Nanobody designs against a DUF6626 family protein

The target was a DUF6626 family protein from Rhizobium sp. SG_E_25_P2.

Target sequence: MNVSEIYQAMRSLGLASSQVQFSTVWLGRSPRYYSQLVATGRQPSVGALLGLANRLGRIAPSLRPNSGHAMLDLKLALDRHCERRELLAVRRHSSHALAPVAGSEGR

Starting nanobody, numbered sequentially: QVKLQESGGGLVQPGESLTLSCAVSVRNLIGFSSGWYRQAPGKQREMVASIKLLGTTNYLDSVKGRFTVSRDNTKNTVKLQMNSLKPEDTAIYYCNADQYSIYGDYDYWGQGTQVTVSS

The two are predicted to dock like this:
């Protein structure tokens, strides 16, 4: 899953009108966030993608049933992708941070 | 106008495999939810396999583990790999693509391809 595929899906749903609107309204980032990701081949942050998924979940119930379900299918794909990325990040972190530290109270 | 063209149907023996292919005349298949339905004589059309906008797949329970749906977004094709075919898989198989947006619902269907598994 790459950011251009996400953008094209948002266009097909009629929810993204431009790259700038997608970056700001849906991803909650600067106006050139999308174009910079495409130019550098980088993925959106997990925070940006979860924000998008949450916005889809909030709007979907107010739409026609078929378009609402399509939005929830997109949300599901985003949530699963973010979960996979966090699992990979936890595995990398766990290999460097092993046992609980008794002196780390309040964390 | 969106056109769907199926291919790959035919007559096979139980246990054999077939690959169905569907060419979709769109600029970008990513914008569509797509998949395969089938209809046996005297029965209602049923969903066999689907691929959602970002690639989530769903299968009819009786085909899970035997059938695999896939999509090629550069060639705008949807494929159904059918393994371990059984006589009860005999049906006309239809390719489908839908675009469900805030502006409207659009459903497109192919003409169908016959799959016959000898008893």
């Amino acid at each position: 899953m790459n950011v251009s595929e996400i953008y094209q899906a948002m266009r097909s749903l009629g929810l993204a009108s431009s790259q700038v609107q997608f970056s700001t309204v849906w991803l909650g980032r600067s106006p050139r966030y999308y174009s910079q990701l495409v130019a550098t081949g980088r993925q959106p942050s997990v925070g940006a993608l979860l924000g998008l998924a949450n916005r889809l979940g909030r709007i979907a119930p107010s739409l026609r049933p078929n378009s609402g379900h399509a939005m929830l299918d997109l949300k599901l794909a985003l949530d699963r992708h973010c979960e996979r990325r966090e699992l990979l990040a936890v595995r990398r972190h766990s290999s460097h941070a092993l046992a609980p530290v008794a002196g780390s109270e309040g964390r | 106008q969106v056109k769907l063209q199926e291919s790959g149907g035919g007559l096979v023996q139980p246990g054999e495999s077939l690959t169905l292919s569907c060419a979709v005349s769109v600029r970008n298949l990513i914008g569509f939810s797509s998949g395969w339905y089938r209809q046996a004589p005297g029965k209602q059309r049923e969903m066999v396999a689907s691929i959602k906008l970002l690639g989530t797949t769903n299968y009819l329970d009786s085909v899970k583990g035997r059938f695999t749906v896939s999509r090629d977004n550069t060639k705008n094709t949807v494929k159904l790999q059918m393994n371990s075919l059984k006589p009860e898989d005999t049906a006309i198989y239809y390719c489908n693509a839908d675009q469900y947006s805030i502006y409207g619902d659009y459903d497109y269907w192919g003409q169908g391809t016959q799959v016959t598994v000898s008893s």

All structures and outcomes here were computed, not measured.

Trial 1. With N28→Q, I30→H, S101→H and I102→T in the binder, predicted affinity fell far below that of the template (the best design so far, initially the starting nanobody). Binder N28 had grazed target Q8, and I30 had rested on target E5 and Q8. Binder S101 and I102 had made backbone hydrogen bonds to target R64 and L13, respectively. The variant could not be placed reliably, but a bulky ring at 101 and a polar side chain at 102 may have disturbed this close fit.

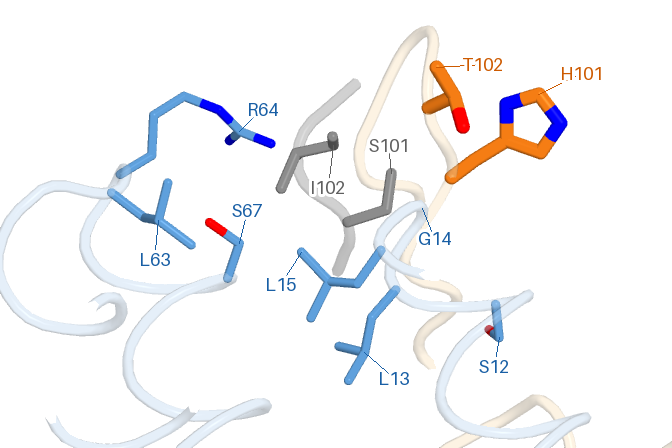
Binder I102→T and S101→H overlaid on the template's pose near target L13, L63 and R64, with old side chains gray, new ones orange and target residues blue. Here and below, any dashes link polar atoms that lie close in one sampled model; the text goes by what most predictions agree on, which may be fewer bonds.

Trial 2. When I30→Y and Y103→T were introduced, modelled binding weakened sharply. Binder I30 had touched target E5 and Q8, while Y103 had covered target G14. No dependable pose emerged. Glycine leaves backbone exposed, which threonine might cover less well than a flat ring, but neither change was tested alone.

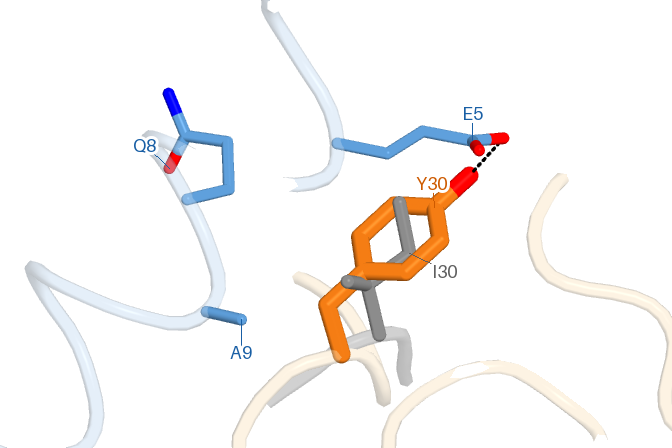
Binder I30→Y with target E5, Q8 and A9.

Trial 3. Once Y100→F and D105→K were made, predicted recognition deteriorated greatly. Binder Y100 had lain against target N66, and D105 had formed a salt bridge with target R64 and a hydrogen bond with N66. The new pose was uncertain. Placing a positive lysine beside arginine seemed a likelier cause than removing the tyrosine hydroxyl.

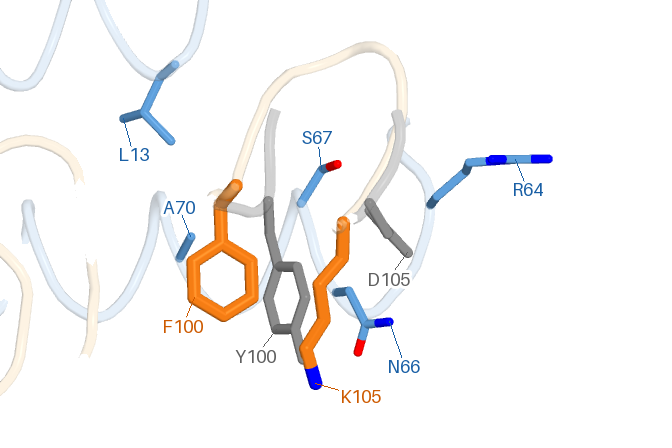
Binder Y100→F and D105→K with target R64, N66 and S67.

Trial 4. Y103→M and D105→A on the binder left predicted binding far below the template's, with no trustworthy pose. Alanine could not replace aspartate's bonds to target R64 and N66, suggesting that losing the carboxylate might be costly even without charge repulsion. Removing the ring beside target G14 could also have contributed.

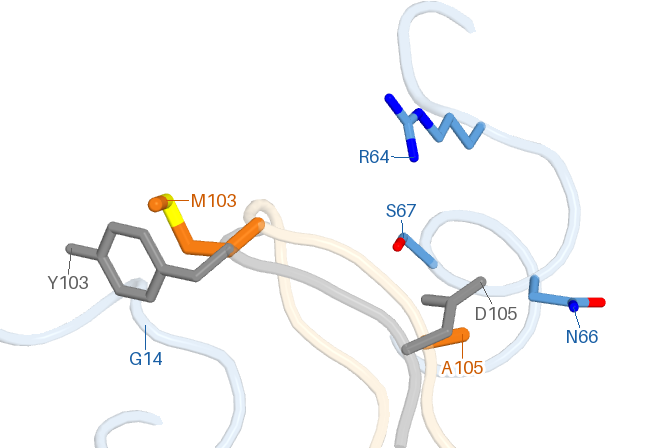
Binder D105→A and Y103→M with target G14, R64 and N66.

Trial 5. With I30→Y and S101→T, predicted affinity improved, and this design became the template. Binder Y30 still lay against target E5 and Q8, whose long polar side chains can suit a tyrosine ring. T101 kept serine's contact with target L13 and backbone bond to target R64, and its extra methyl may have tightened the fit. Binder I102 exchanged target L63 for L15, and Y103 left target G14. Tyrosine at 30 was evidently acceptable, pointing to Y103→T or the pairing as the trouble in trial 2.

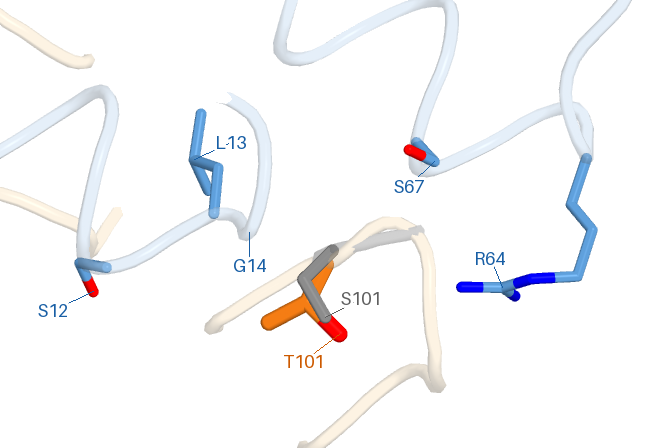
Binder S101→T with target L13, R64 and S67.

Trial 6. When Y30→F, L53→I, Q99→N and T101→V were introduced, binding was predicted to weaken severely. Binder L53 had occupied a nonpolar patch of target L13, A70 and L74, and Q99 had hydrogen-bonded to target S12. These conservative changes shortened the side chain at 99 and removed hydroxyls at 30 and 101, but without a credible pose none could be singled out.

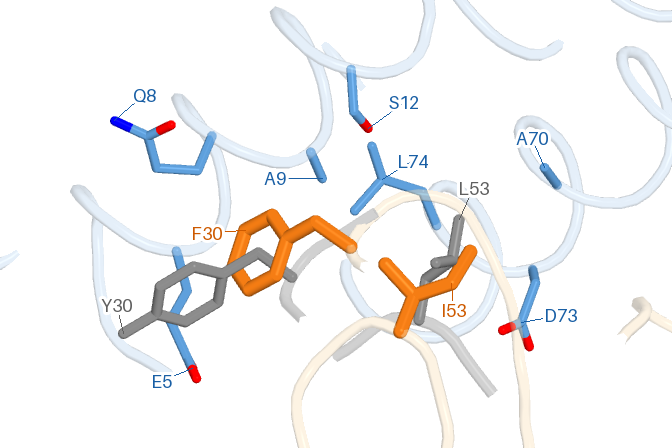
Binder Y30→F and L53→I with target E5, Q8, A70 and L74.

Trial 7. After Y30→R, L53→M, Y100→N and T101→N, computed recognition deteriorated steeply, and the placement was unresolved. The changes removed the binder's rings beside target E5, Q8 and N66 and altered its contacts with target L13. Arginine might have paired with E5, but any such benefit failed to rescue the combination.

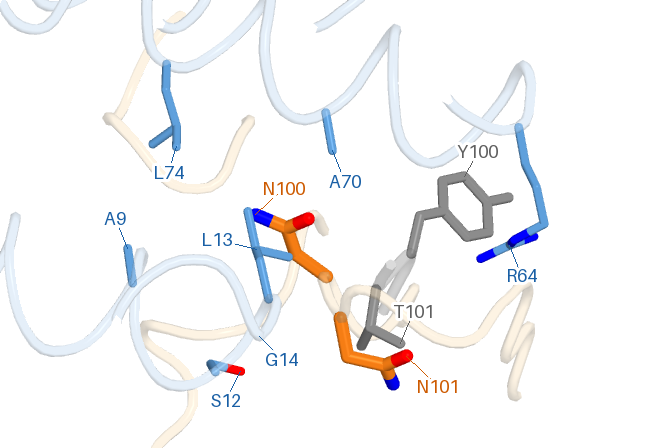
Binder Y100→N and T101→N overlaid on the template's pose near target L13, R64 and A70.

Trial 8. L54→M, Q99→T, I102→L and G104→Q on the binder sent predicted binding far down. Binder M54 retained target M1, L74 and A77 but lost I6. T99 only brushed target S12, while Q104 preserved the backbone bond to target R64. L102 gained target L63 and a backbone bond to R64, but lost G14 and the backbone pairing with L13. That pairing may have mattered more than the new contacts.

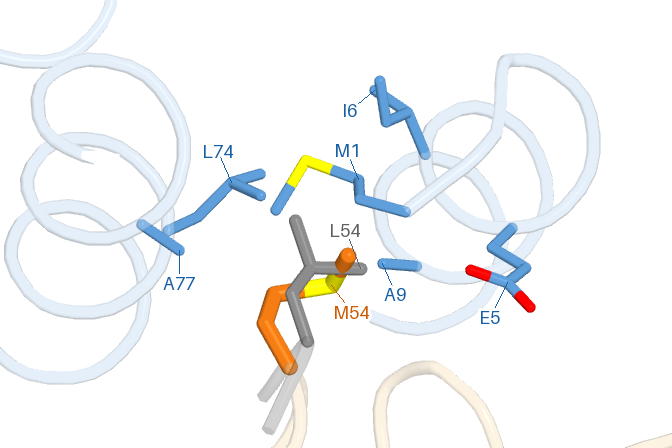
Binder L54→M with target M1, I6, L74 and A77.

Trial 9. With T101→I and I102→V, predicted affinity diminished greatly and no reliable complex was found. These binder positions had held target L13, G14, L15 and R64. Isoleucine at 101 may have been too large or too nonpolar so near the target's backbone, while valine shortened the reach of 102.

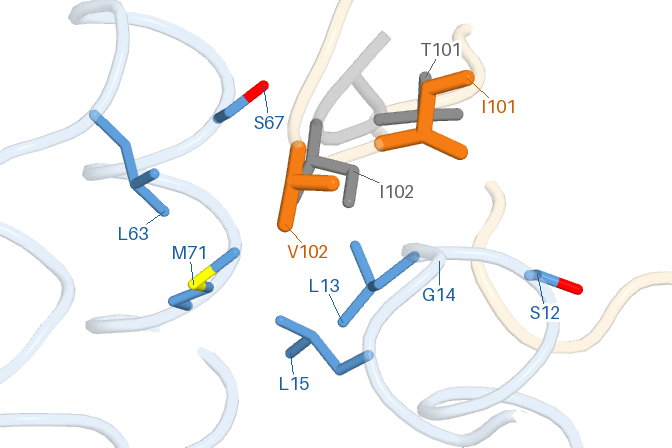
Binder I102→V and T101→I with target L13, G14 and L15.

Trial 10. When L53→Y and L54→I were introduced, expected binding became much weaker. Binder L53 had met target L13, A70 and L74, and L54 had nestled among target M1, I6, L74 and A77. The pose was doubtful, but a large ring and an earlier side-chain branch may have fitted this nonpolar surface poorly.

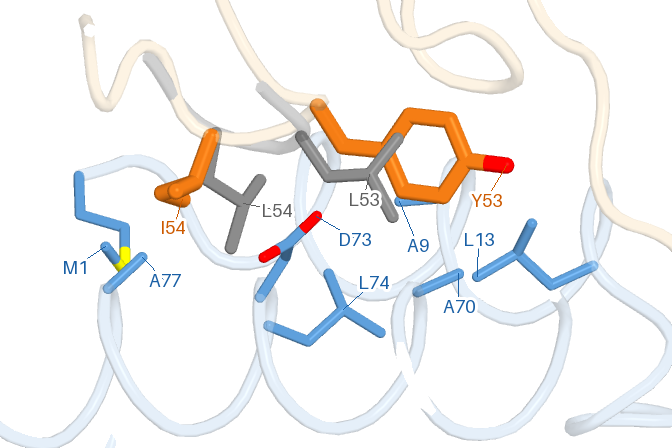
Binder L54→I and L53→Y overlaid on the template's pose near target M1, A70, L74 and A77.

Trial 11. Once K52→Y and Q99→Y were made, predicted recognition deteriorated badly, leaving no convincing pose. Binder K52 had lain against target D73, forming a salt bridge in the starting design. Tyrosine removed that complementary charge, and the ring at 99 may have crowded target S12.

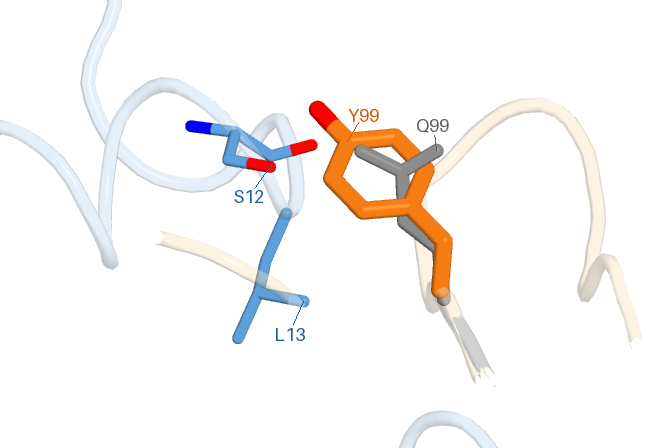
Binder Q99→Y overlaid on the template's pose near target S12 and L13.

Trial 12. Y30→H, L54→M, Y100→R and D105→E on the binder put modelled binding far below the template's. The variant had no settled placement. Arginine added positive charge near target R64, and glutamate, though still acidic, may have been too long to reproduce aspartate's bonds to target R64 and N66. The changes facing target E5 and L74 could equally have contributed.

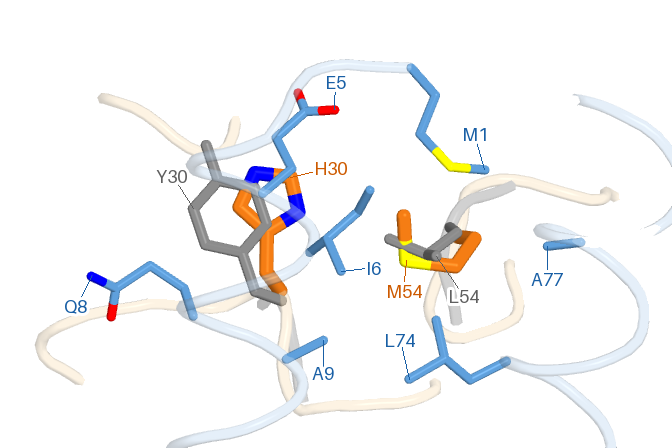
Binder L54→M and Y30→H with target M1, E5, Q8 and L74.

Trial 13. With Y100→N and G104→A, predicted affinity improved, and both were carried into the template. Binder N100 still touched target N66, so no ring was required there. A104 kept the backbone bond to target R64. Binder I102 gained its own backbone bond to R64, and L54 reached target L78. Alanine may have steadied the CDR3 loop by limiting its flexibility, although its effect was not isolated.

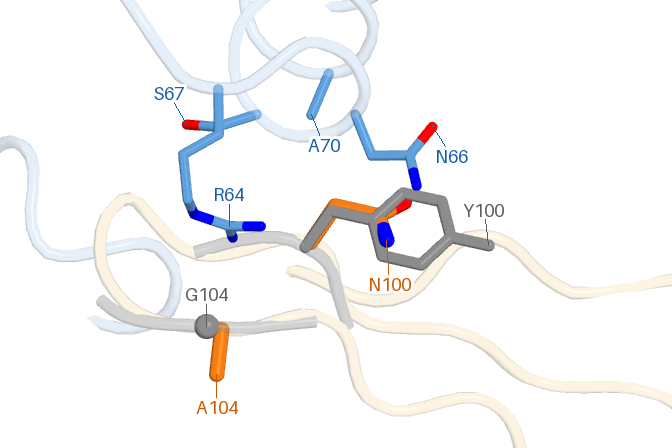
Binder Y100→N and G104→A with target R64, N66 and S67.

Trial 14. When G31→I, T56→W, T101→Y and I102→M were introduced, predicted binding weakened drastically. Binder G31 had skimmed target A9, S12 and L13, and T56 had skimmed target L76, A77 and R80. T101 had made backbone bonds to target R64 and S67, with I102 pairing alongside target L13. No pose could be trusted, but the added bulk plausibly kept these backbones apart.

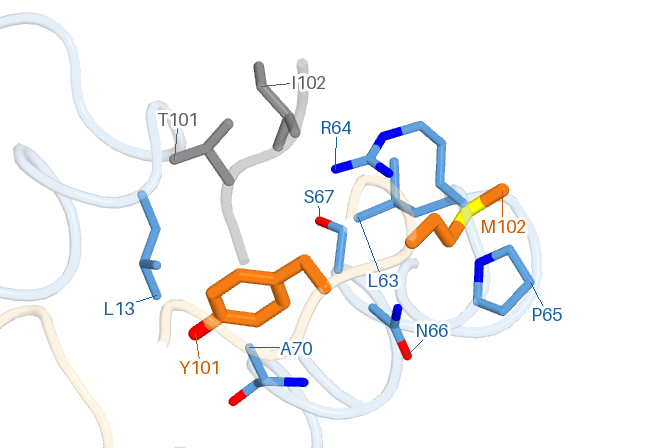
Binder I102→M and T101→Y overlaid on the template's pose near target L13, L63, R64 and S67.

Trial 15. After N28→T, L53→I, D98→E and Q99→L, predicted recognition improved, giving a new template. Binder I53 kept leucine's contacts with target A70 and L74. L99 lay against target S12 in place of glutamine's hydrogen bonds, which were therefore dispensable here. Position 28 shifted its faint contact from target Q8 to S12, and 98 still had no stable partner. The contacts did not clearly explain the gain.

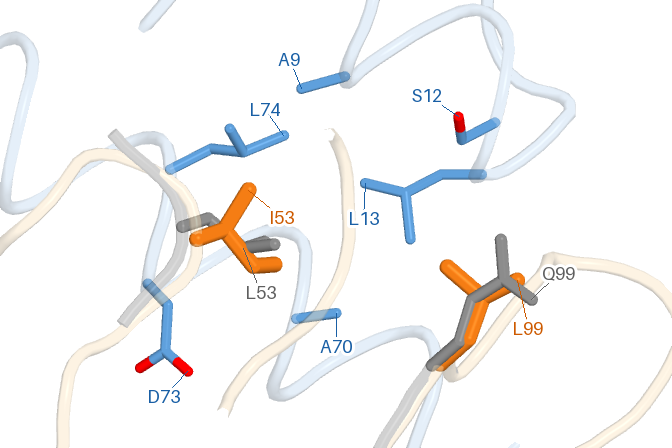
Binder L53→I and Q99→L with target S12, L13, A70 and L74.

Trial 16. T28→I, I53→F, T101→D and A104→M on the binder drove computed binding far down, and the pose became uncertain. Phenylalanine again put a ring against target A70 and L74, where aliphatic side chains had fitted. Aspartate placed a charge beside nonpolar target L13, and methionine added bulk near target R64. Any of these could have been costly.

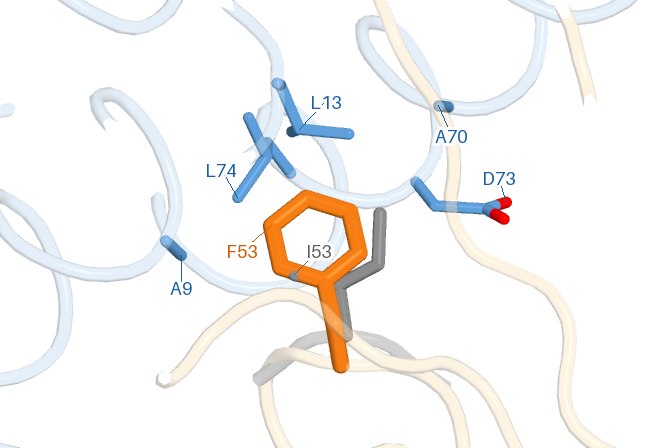
Binder I53→F overlaid on the template's pose near target L13, A70 and L74.

Trial 17. With T28→S, L99→Y, N100→K and I102→Y, predicted affinity dropped far below the template's, without a dependable pose. Binder L99 had touched target S12, N100 target N66, and I102 target G14, L15 and L63. The rings may have crowded these sites, and lysine may have been repelled by target R64.

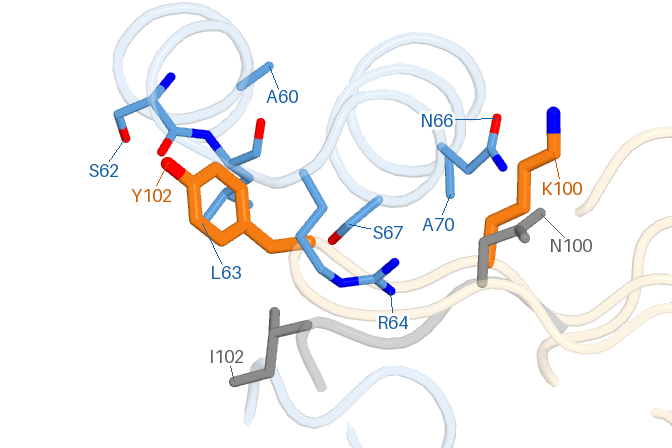
Binder I102→Y and N100→K overlaid on the template's pose near target L63, R64 and N66.

The best design came from trial 15 and carried N28→T, I30→Y, L53→I, D98→E, Q99→L, Y100→N, S101→T and G104→A. It was predicted to bind far better than the start, with a confidently modelled interface.

Final sequence: QVKLQESGGGLVQPGESLTLSCAVSVRTLYGFSSGWYRQAPGKQREMVASIKILGTTNYLDSVKGRFTVSRDNTKNTVKLQMNSLKPEDTAIYYCNAELNTIYADYDYWGQGTQVTVSS

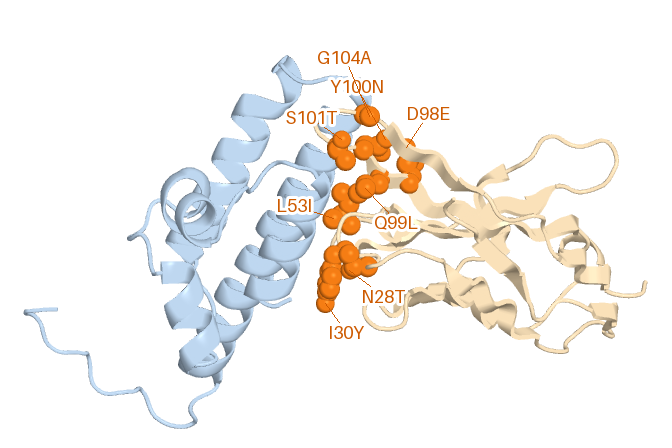
The final complex, with the target pale blue, the binder pale orange and side chains that differ from the start as orange spheres.

The predictions favored a binder whose CDR3 backbone bonded to target L13, R64 and S67. That arrangement went with a small hydroxyl-bearing residue at binder 101, isoleucine at 102 against target G14, L15 and L63, a small residue at 104, and aspartate at 105 engaging target R64 and N66. In CDR2, they favored isoleucine or leucine at 53 and leucine at 54 for the nonpolar surface around target M1, I6, A70, L74 and A77. Binder Y30 suited target E5 and Q8, L99 suited target S12, and N100 suited target N66.

The predictions disfavored designs with rings at binder 53, 99, 101 or 102, positive charge at 100 or 105, or replacement of K52 or Y103. Because changes always came in groups, these warnings remained provisional: I30→Y, L53→I and Y100→N each appeared in a much poorer design before joining the best one.